Substitutions in a nanobody against a polymerase beta nucleotidyltransferase domain

The target was a polymerase beta nucleotidyltransferase domain-containing protein from the FCB group of bacteria: MALCIEDNHLEAVQRILNLHFEGMEVWAHGSRVTGVDLTPETELELVAISERPLSFEVMTAVEKAFVDSGLPFRVDIMDWAKLPESLQKQIKKEHVVVQAAAEQ

The binder was a nanobody with this starting sequence: EVQLVESGGGVVQPGGSLRLSCAASGFTFRDHVMSWVRQAPGKGPEWVSSISLKGHYTMYADSVKGRFTISRDNSKNTLYLQMNSLRPEDTALYYCAKDPLPGEPFIRSSQGTLVTVSS

Predicted starting complex, target first:
């Protein structure tokens, strides 16, 4: 399953994720994964695969980094540890890995 | 120019509720953390609560946790504070603020709205 995003935009996304979520797995989900009803402005939906809730400061810093990035779409990033189990199950079924976890 | 206009303050009995509003203009509201700060008579400003850009994440001072709920409506450029189970120690002038997190400098740019909790 491929992420519906231009290569240069994906590169910018991955750079921001590497700076803010170093070593943490991040998934894309939603419309850009399913390919349904896409426009250039369709929001990119991400989830950081956390084991424990991430801090307010971390989440707001990454939100601001995406605002400042100049991307032509908004990015919605969620904290996996705070998601309801039903949504976690849905995302597990249909996602693209955009940043892999660091190996031990 | 940043403009913030608070409303919804008043006099209420202990245990009561109030809902504060903050109308924002002069900046891209949805791109900023928003916060509530309060200042009791004769005291310095005290951070109360902050909310992330999309409203997914919130943070509260221990003194208000469980009683106050911050929210925002980015389509209306408006920030809210629902205050429940009010106590006399909540009496203060309440301000909304662009961007300050706990421990960051607070620069007041508004008049605030007065909340008085008394019998």
């Amino acid at each position: 399953m491929a992420l519906c995003i231009e290569d240069n935009h994906l590169e910018a996304v991955q750079r921001i994720l590497n700076l803010h979520f170093e070593g943490m797995e991040v998934w894309a989900h939603g419309s850009r994964v399913t390919g349904v009803d896409l426009t250039p402005e369709t929001e990119l939906e991400l989830v950081a695969i956390s084991e424990r809730p991430l801090s307010f400061e971390v989440m707001t810093a990454v939100e601001k980094a995406f605002v400042d990035s100049g991307l032509p779409f908004r990015v919605d990033i969620m904290d996996w540890a705070k998601l309801p189990e039903s949504l976690q199950k849905q995302i597990k079924k249909e996602h693209v890995v955009v940043q892999a976890a660091a190996e031990q | 120019e940043v403009q913030l206009v608070e409303s919804g303050g008043g006099v209420v009995q202990p245990g009561g509720s109030l809902r504060l509003s903050c109308a924002a203009s002069g900046f891209t509201f949805r791109d900023h953390v928003m916060s509530w700060v309060r200042q009791a008579p004769g005291k310095g400003p005290e951070w109360v609560s902050s909310i992330s850009l999309k409203g997914h994440y919130t943070m509260y001072a221990d003194s208000v946790k469980g009683r106050f709920t911050i929210s925002r409506d980015n389509s209306k450029n408006t920030l809210y504070l629902q205050m429940n189970s009010l106590r006399p120690e909540d009496t203060a002038l309440y301000y909304c603020a662009k961007d300050p997190l706990p421990g960051e400098p607070f620069i007041r740019s508004s008049q605030g709205t007065l909340v008085t909790v008394s019998s």

The site combined a helical face of the target, carrying Phe56, Met59, Thr60, Glu63, Lys64 and Val67, with a strand running from Val75 to Asp79. The target's Glu43, Arg74 and Lys82 added further charges. Numbering runs sequentially along each chain and follows no antibody scheme. All structures and all effects of substitutions came from computational prediction, and none was measured. Each variant was built on and compared with the reference, the best design so far, which at first was the starting nanobody.

1. Nanobody arginine 30 was changed to lysine, and leucine 53 to proline. Arg30 had rested against the target's Arg74, while Leu53 touched Glu63 and made a backbone hydrogen bond to it. The pair was predicted to impair binding severely, leaving no reliable bound arrangement. Proline lacks a backbone amide hydrogen and may have broken that bond, but neither substitution was tested alone.

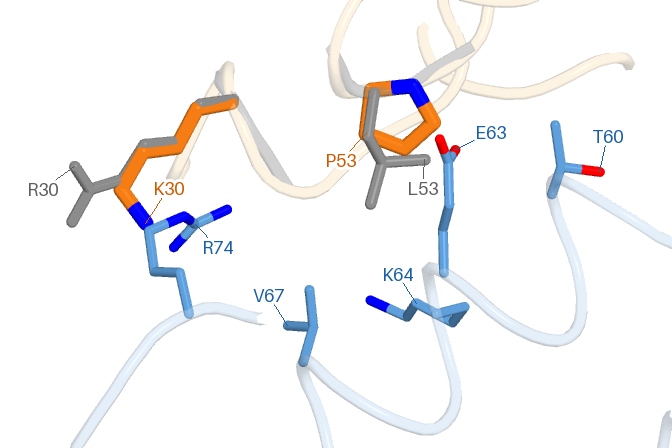
Leucine 53 to proline and arginine 30 to lysine, overlaid on the reference pose near target Glu63 and Arg74, with old side chains gray, new ones orange and target residues blue. Each close-up shows one of several predicted models, with close polar atoms joined by dashes; the text goes by what most predictions agree on, which may be fewer bonds.

2. Serine 52, which only grazed the target's Phe56, Thr60 and Glu63, was changed to arginine. Predicted binding fell sharply, and the nanobody could not be placed with confidence. There was probably too little room beside the helix for so long a side chain.

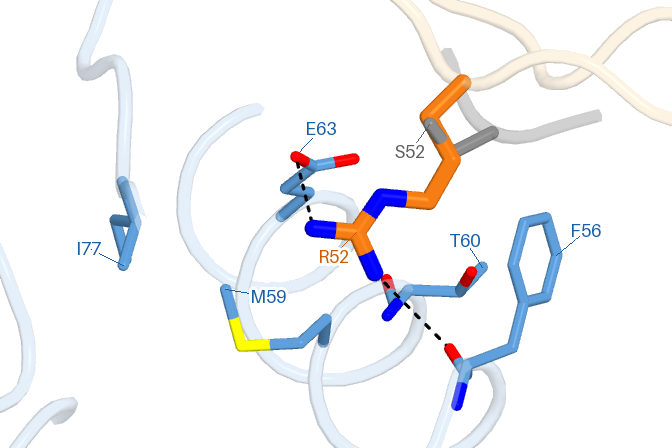
Serine 52 to arginine, with target Phe56, Thr60, Glu63 and Ile77.

3. Serine 50, which lay against the target's Phe56, was changed to alanine. Predicted binding was essentially unchanged, so the reference stood. Ala50 still touched the ring, suggesting that the serine hydroxyl contributed little.

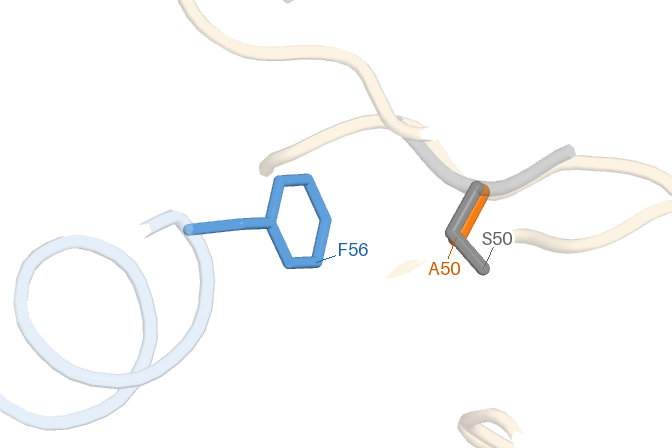
Serine 50 to alanine, beside target Phe56.

4. Aspartate 31 was changed to phenylalanine. It had contacted the target's Val67 and formed a salt bridge with Arg74. The substitution was predicted to impair binding greatly. Phe31 kept the Val67 contact but lost the salt bridge, and the nanobody's Arg30 and Lys54 no longer pressed against Arg74 and Asp76, respectively. The charge pair may have held this edge of the interface in position.

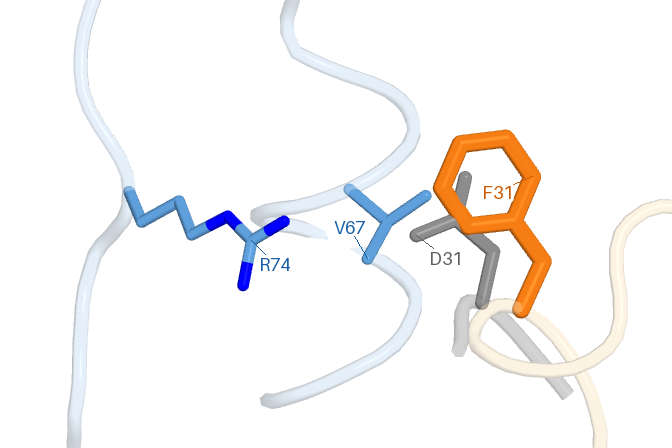
Aspartate 31 to phenylalanine, with target Val67 and Arg74.

5. Serine 52, in light contact with the target's Phe56, Thr60 and Glu63, was changed to valine. A large loss of binding was predicted, and no dependable complex emerged. Valine is fairly small, so its branched shape or lack of polarity may have mattered more than its size.

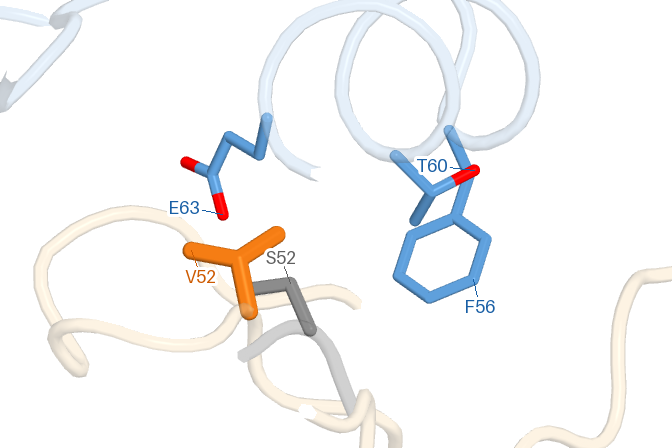
Serine 52 to valine, facing target Phe56, Thr60 and Glu63.

6. Aspartate 31, the partner of the target's Val67 and Arg74, was changed to glutamine. This was predicted to impair binding severely. Gln31 touched Val67 but made no salt bridge. Since a polar and an aromatic replacement had both fared badly, the negative charge was the likely requirement.

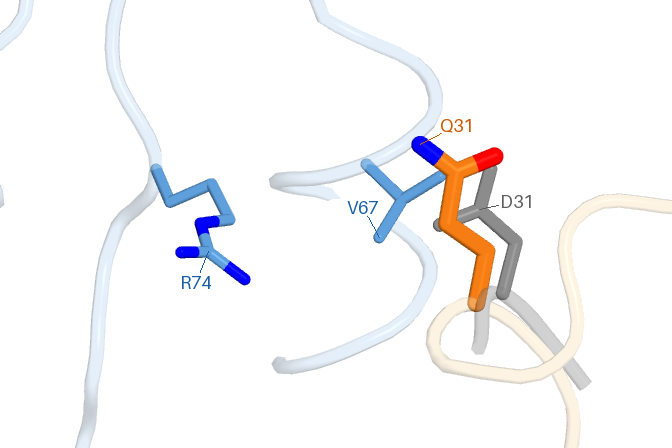
Aspartate 31 to glutamine, near target Val67 and Arg74.

7. Serine 52, at the fringe of the target's Phe56, Thr60 and Glu63, was changed to aspartate. The variant was predicted to improve binding and became the reference. Asp52 settled against Glu63, and the nanobody's Tyr57 gained a hydrogen bond to the target's Asp79. Neighboring acids normally repel, so the contacts explained this only partly; a snug fit of the short polar side chain may have outweighed that cost.

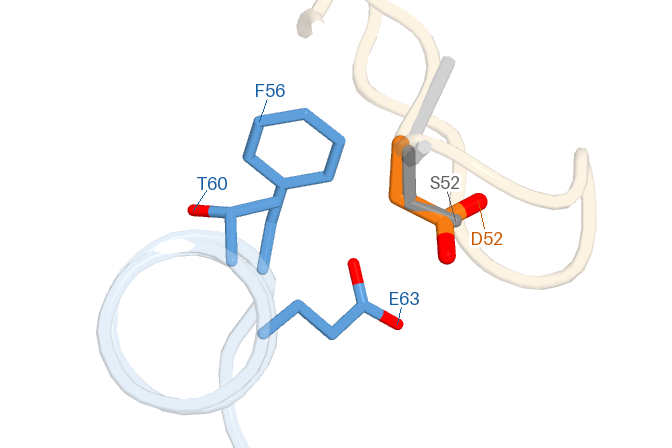
Serine 52 to aspartate, with target Phe56, Thr60 and Glu63.

8. Lysine 54 was changed to arginine, and proline 100 to leucine. In the reference, Lys54 formed salt bridges with the target's Glu43 and Asp76, while Pro100 had no lasting contact. Together the substitutions were predicted to improve binding, and both were carried forward. Arg54 kept both bridges and added a hydrogen bond to the backbone of Val75, despite approaching the positive Arg74. Leu100 also lacked a consistent partner. Arginine's broader hydrogen-bonding group offered a plausible explanation, but the two effects could not be separated.

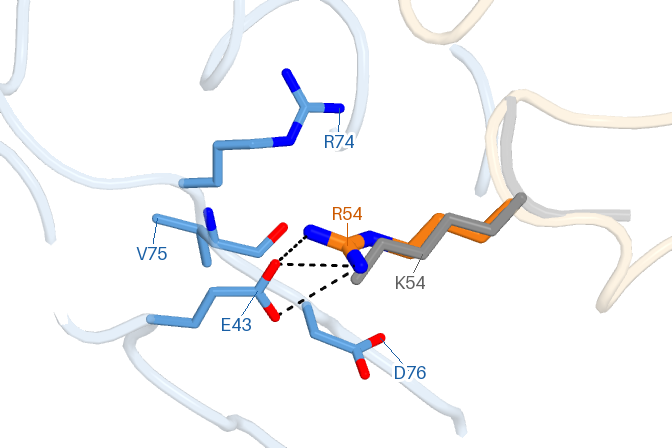
Lysine 54 to arginine, among target Glu43, Arg74, Val75 and Asp76.

9. Nanobody histidine 56, which leaned on the target's Met78, was changed to arginine. Predicted binding improved, making this variant the reference. Arg56 retained the Met78 contact and formed a salt bridge with Asp76. Its long stem and charged tip probably suited a strand that offered both a hydrophobic and an acidic side chain.

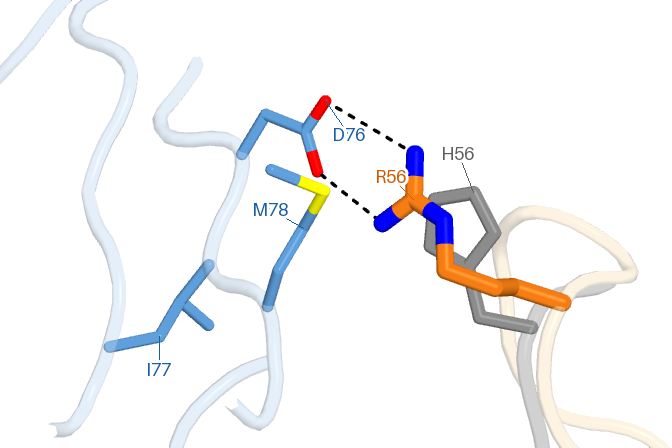
Histidine 56 to arginine, along target Asp76, Ile77 and Met78.

10. Arginine 30 was changed to aspartate, and isoleucine 51 to tyrosine. Arg30 had lain against the target's Arg74, whereas Ile51 scarcely reached Phe56. The combination was predicted to impair binding greatly. With no trustworthy pose, the contacts gave no explanation, although position 51 usually points into a nanobody's core, where tyrosine could distort the adjoining loop.

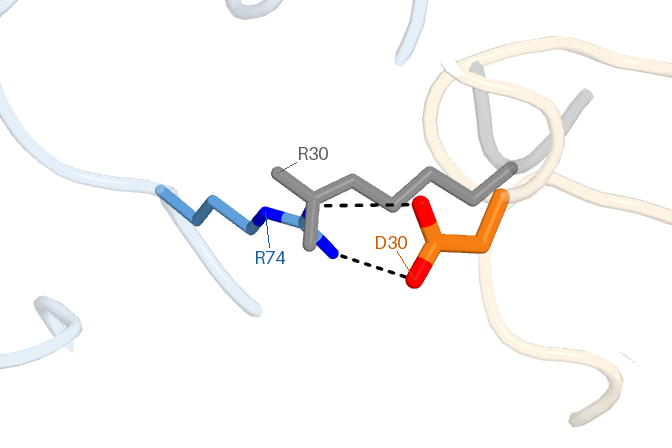
Arginine 30 to aspartate, one of the paired substitutions, near target Arg74.

11. Aspartate 52, which sat against the target's Glu63, was changed to glycine. This was predicted to impair binding, so Asp52 stayed. Gly52 only brushed the helix, although the nanobody's Leu53 regained its backbone hydrogen bond to Glu63. Removing the repulsion apparently did not repay the lost side-chain contact or the added flexibility.

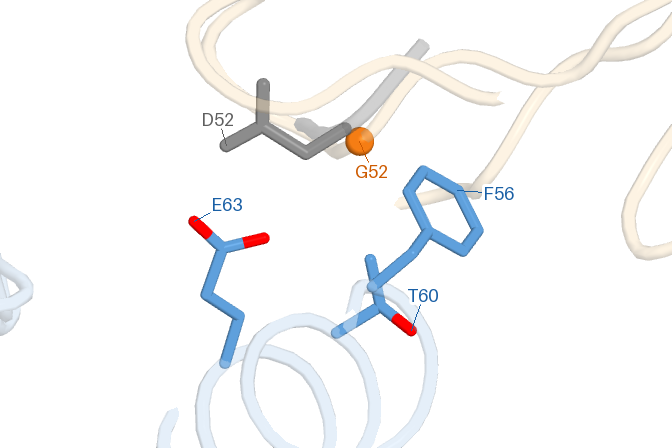
Aspartate 52 to glycine, with target Phe56, Thr60 and Glu63.

12. Histidine 32, marginally in touch with the target's Lys64, was changed to tyrosine. The prediction showed no appreciable change in binding, and histidine was retained. Tyr32 made no persistent contact, consistent with a peripheral position.

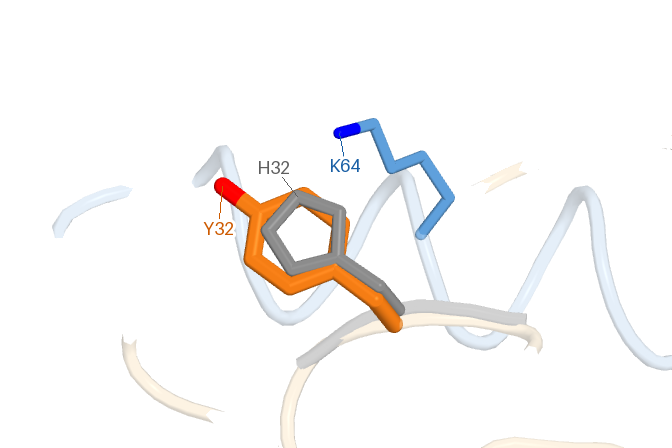
Histidine 32 to tyrosine, near target Lys64.

13. Arginine 30 was changed to histidine, and serine 50 to phenylalanine. The old residues had touched the target's Arg74 and Phe56, respectively. Predicted binding dropped steeply, and the bound orientation became uncertain. Alanine had been tolerated at position 50, but a large ring might have collided with Phe56; a contribution from His30 could not be excluded.

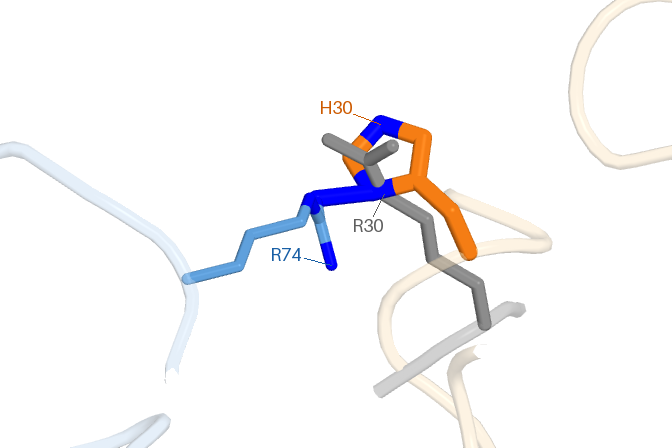
Arginine 30 to histidine, beside target Arg74.

14. Arginine 30, next to the like-charged Arg74 of the target, was changed to aspartate on its own. Predicted binding stayed about level, and the reference kept Arg30. Asp30 made a backbone hydrogen bond to Arg74, while the nanobody's Arg54 lost its bond to Val75, perhaps an even trade. This implicated Tyr51, alone or in combination, in the loss seen in variant 10.

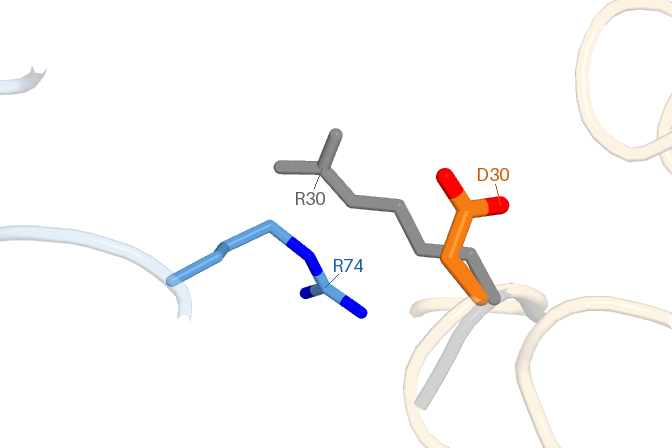
Arginine 30 to aspartate, with target Arg74.

15. Aspartate 31 was changed to serine, and serine 50 to asparagine. Asp31 had engaged the target's Val67 and Arg74, and Ser50 had met Phe56. The pair was predicted to impair binding severely, and no convincing complex formed. Removing the charge at position 31 could have sufficed, judging by variants 4 and 6, though Asn50 may also have crowded Phe56.

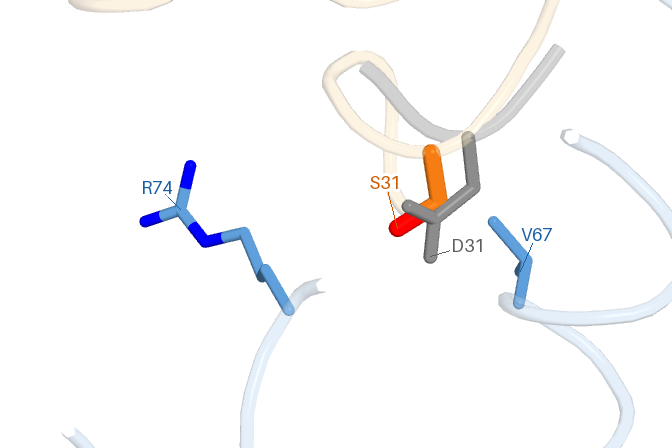
Aspartate 31 to serine, with target Val67 and Arg74.

16. Aspartate 52, in contact with the target's Glu63, was changed to tyrosine. Much weaker binding was predicted, without a reliable placement of the nanobody. As with arginine here, the side chain was probably too large for the space beside the helix.

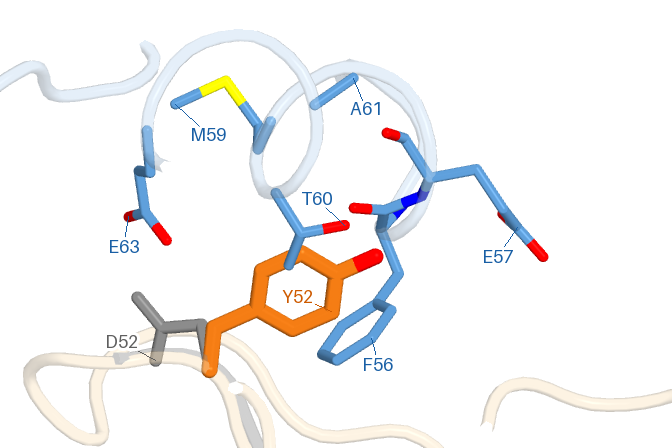
Aspartate 52 to tyrosine, overlaid on the reference pose near target Phe56, Met59, Thr60 and Glu63.

17. Leucine 53, which rested on the target's Glu63, was changed to lysine. The substitution was predicted to impair binding greatly and left the pose unresolved. Although lysine might have paired with Glu63, it may have sat poorly near the target's positive Lys64 and hydrophobic Val67.

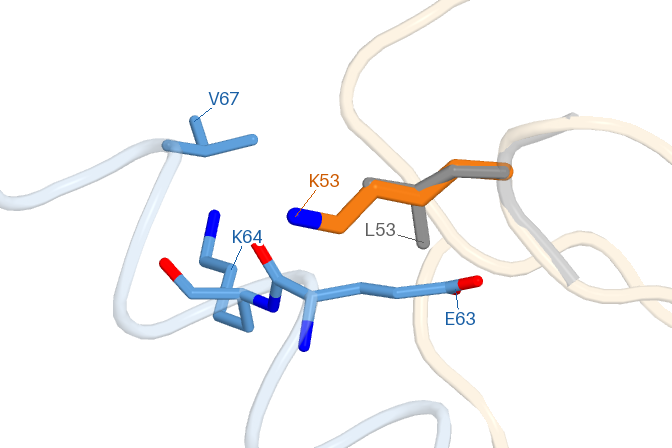
Leucine 53 to lysine, overlaid on the reference pose near target Glu63, Lys64 and Val67.

The best design was variant 9, which combined serine 52 to aspartate, lysine 54 to arginine, histidine 56 to arginine and proline 100 to leucine. Its interface was modelled with confidence, and it was predicted to bind far better than the starting nanobody.

Its sequence was: EVQLVESGGGVVQPGGSLRLSCAASGFTFRDHVMSWVRQAPGKGPEWVSSIDLRGRYTMYADSVKGRFTISRDNSKNTLYLQMNSLRPEDTALYYCAKDLLPGEPFIRSSQGTLVTVSS

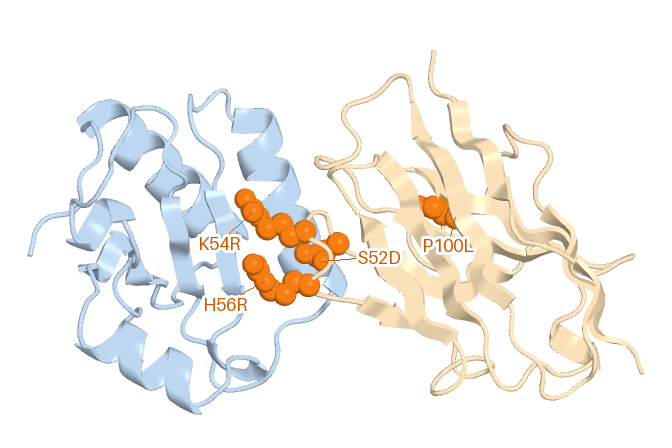
The whole final complex, with the target pale blue, the nanobody pale orange and the side chains that differ from the start as orange spheres.

Overall, the predictions favored a binder that matched this target's charges at two places: aspartate at position 31 for the target's Arg74, and arginines at 54 and 56 for the acidic patch of Glu43 and Asp76. Arg54, however, was only ever tested alongside Leu100. Position 52 did best with a short polar side chain, aspartate above all, despite the nearby Glu63. The nanobody's Val33, Ser50, Tyr57, Met59 and Leu101 surrounded the target's Phe56. Of these, only position 50 was varied, and serine and alanine served about equally.

The predictions argued against neutral residues at 31, lysine in place of Leu53, and bulky residues, valine or glycine at 52. Larger side chains at 50, tyrosine at 51 and proline at 53 were also suspect, though each appeared only in a paired substitution. Positions 30 and 32 each tolerated a replacement but offered no predicted gain.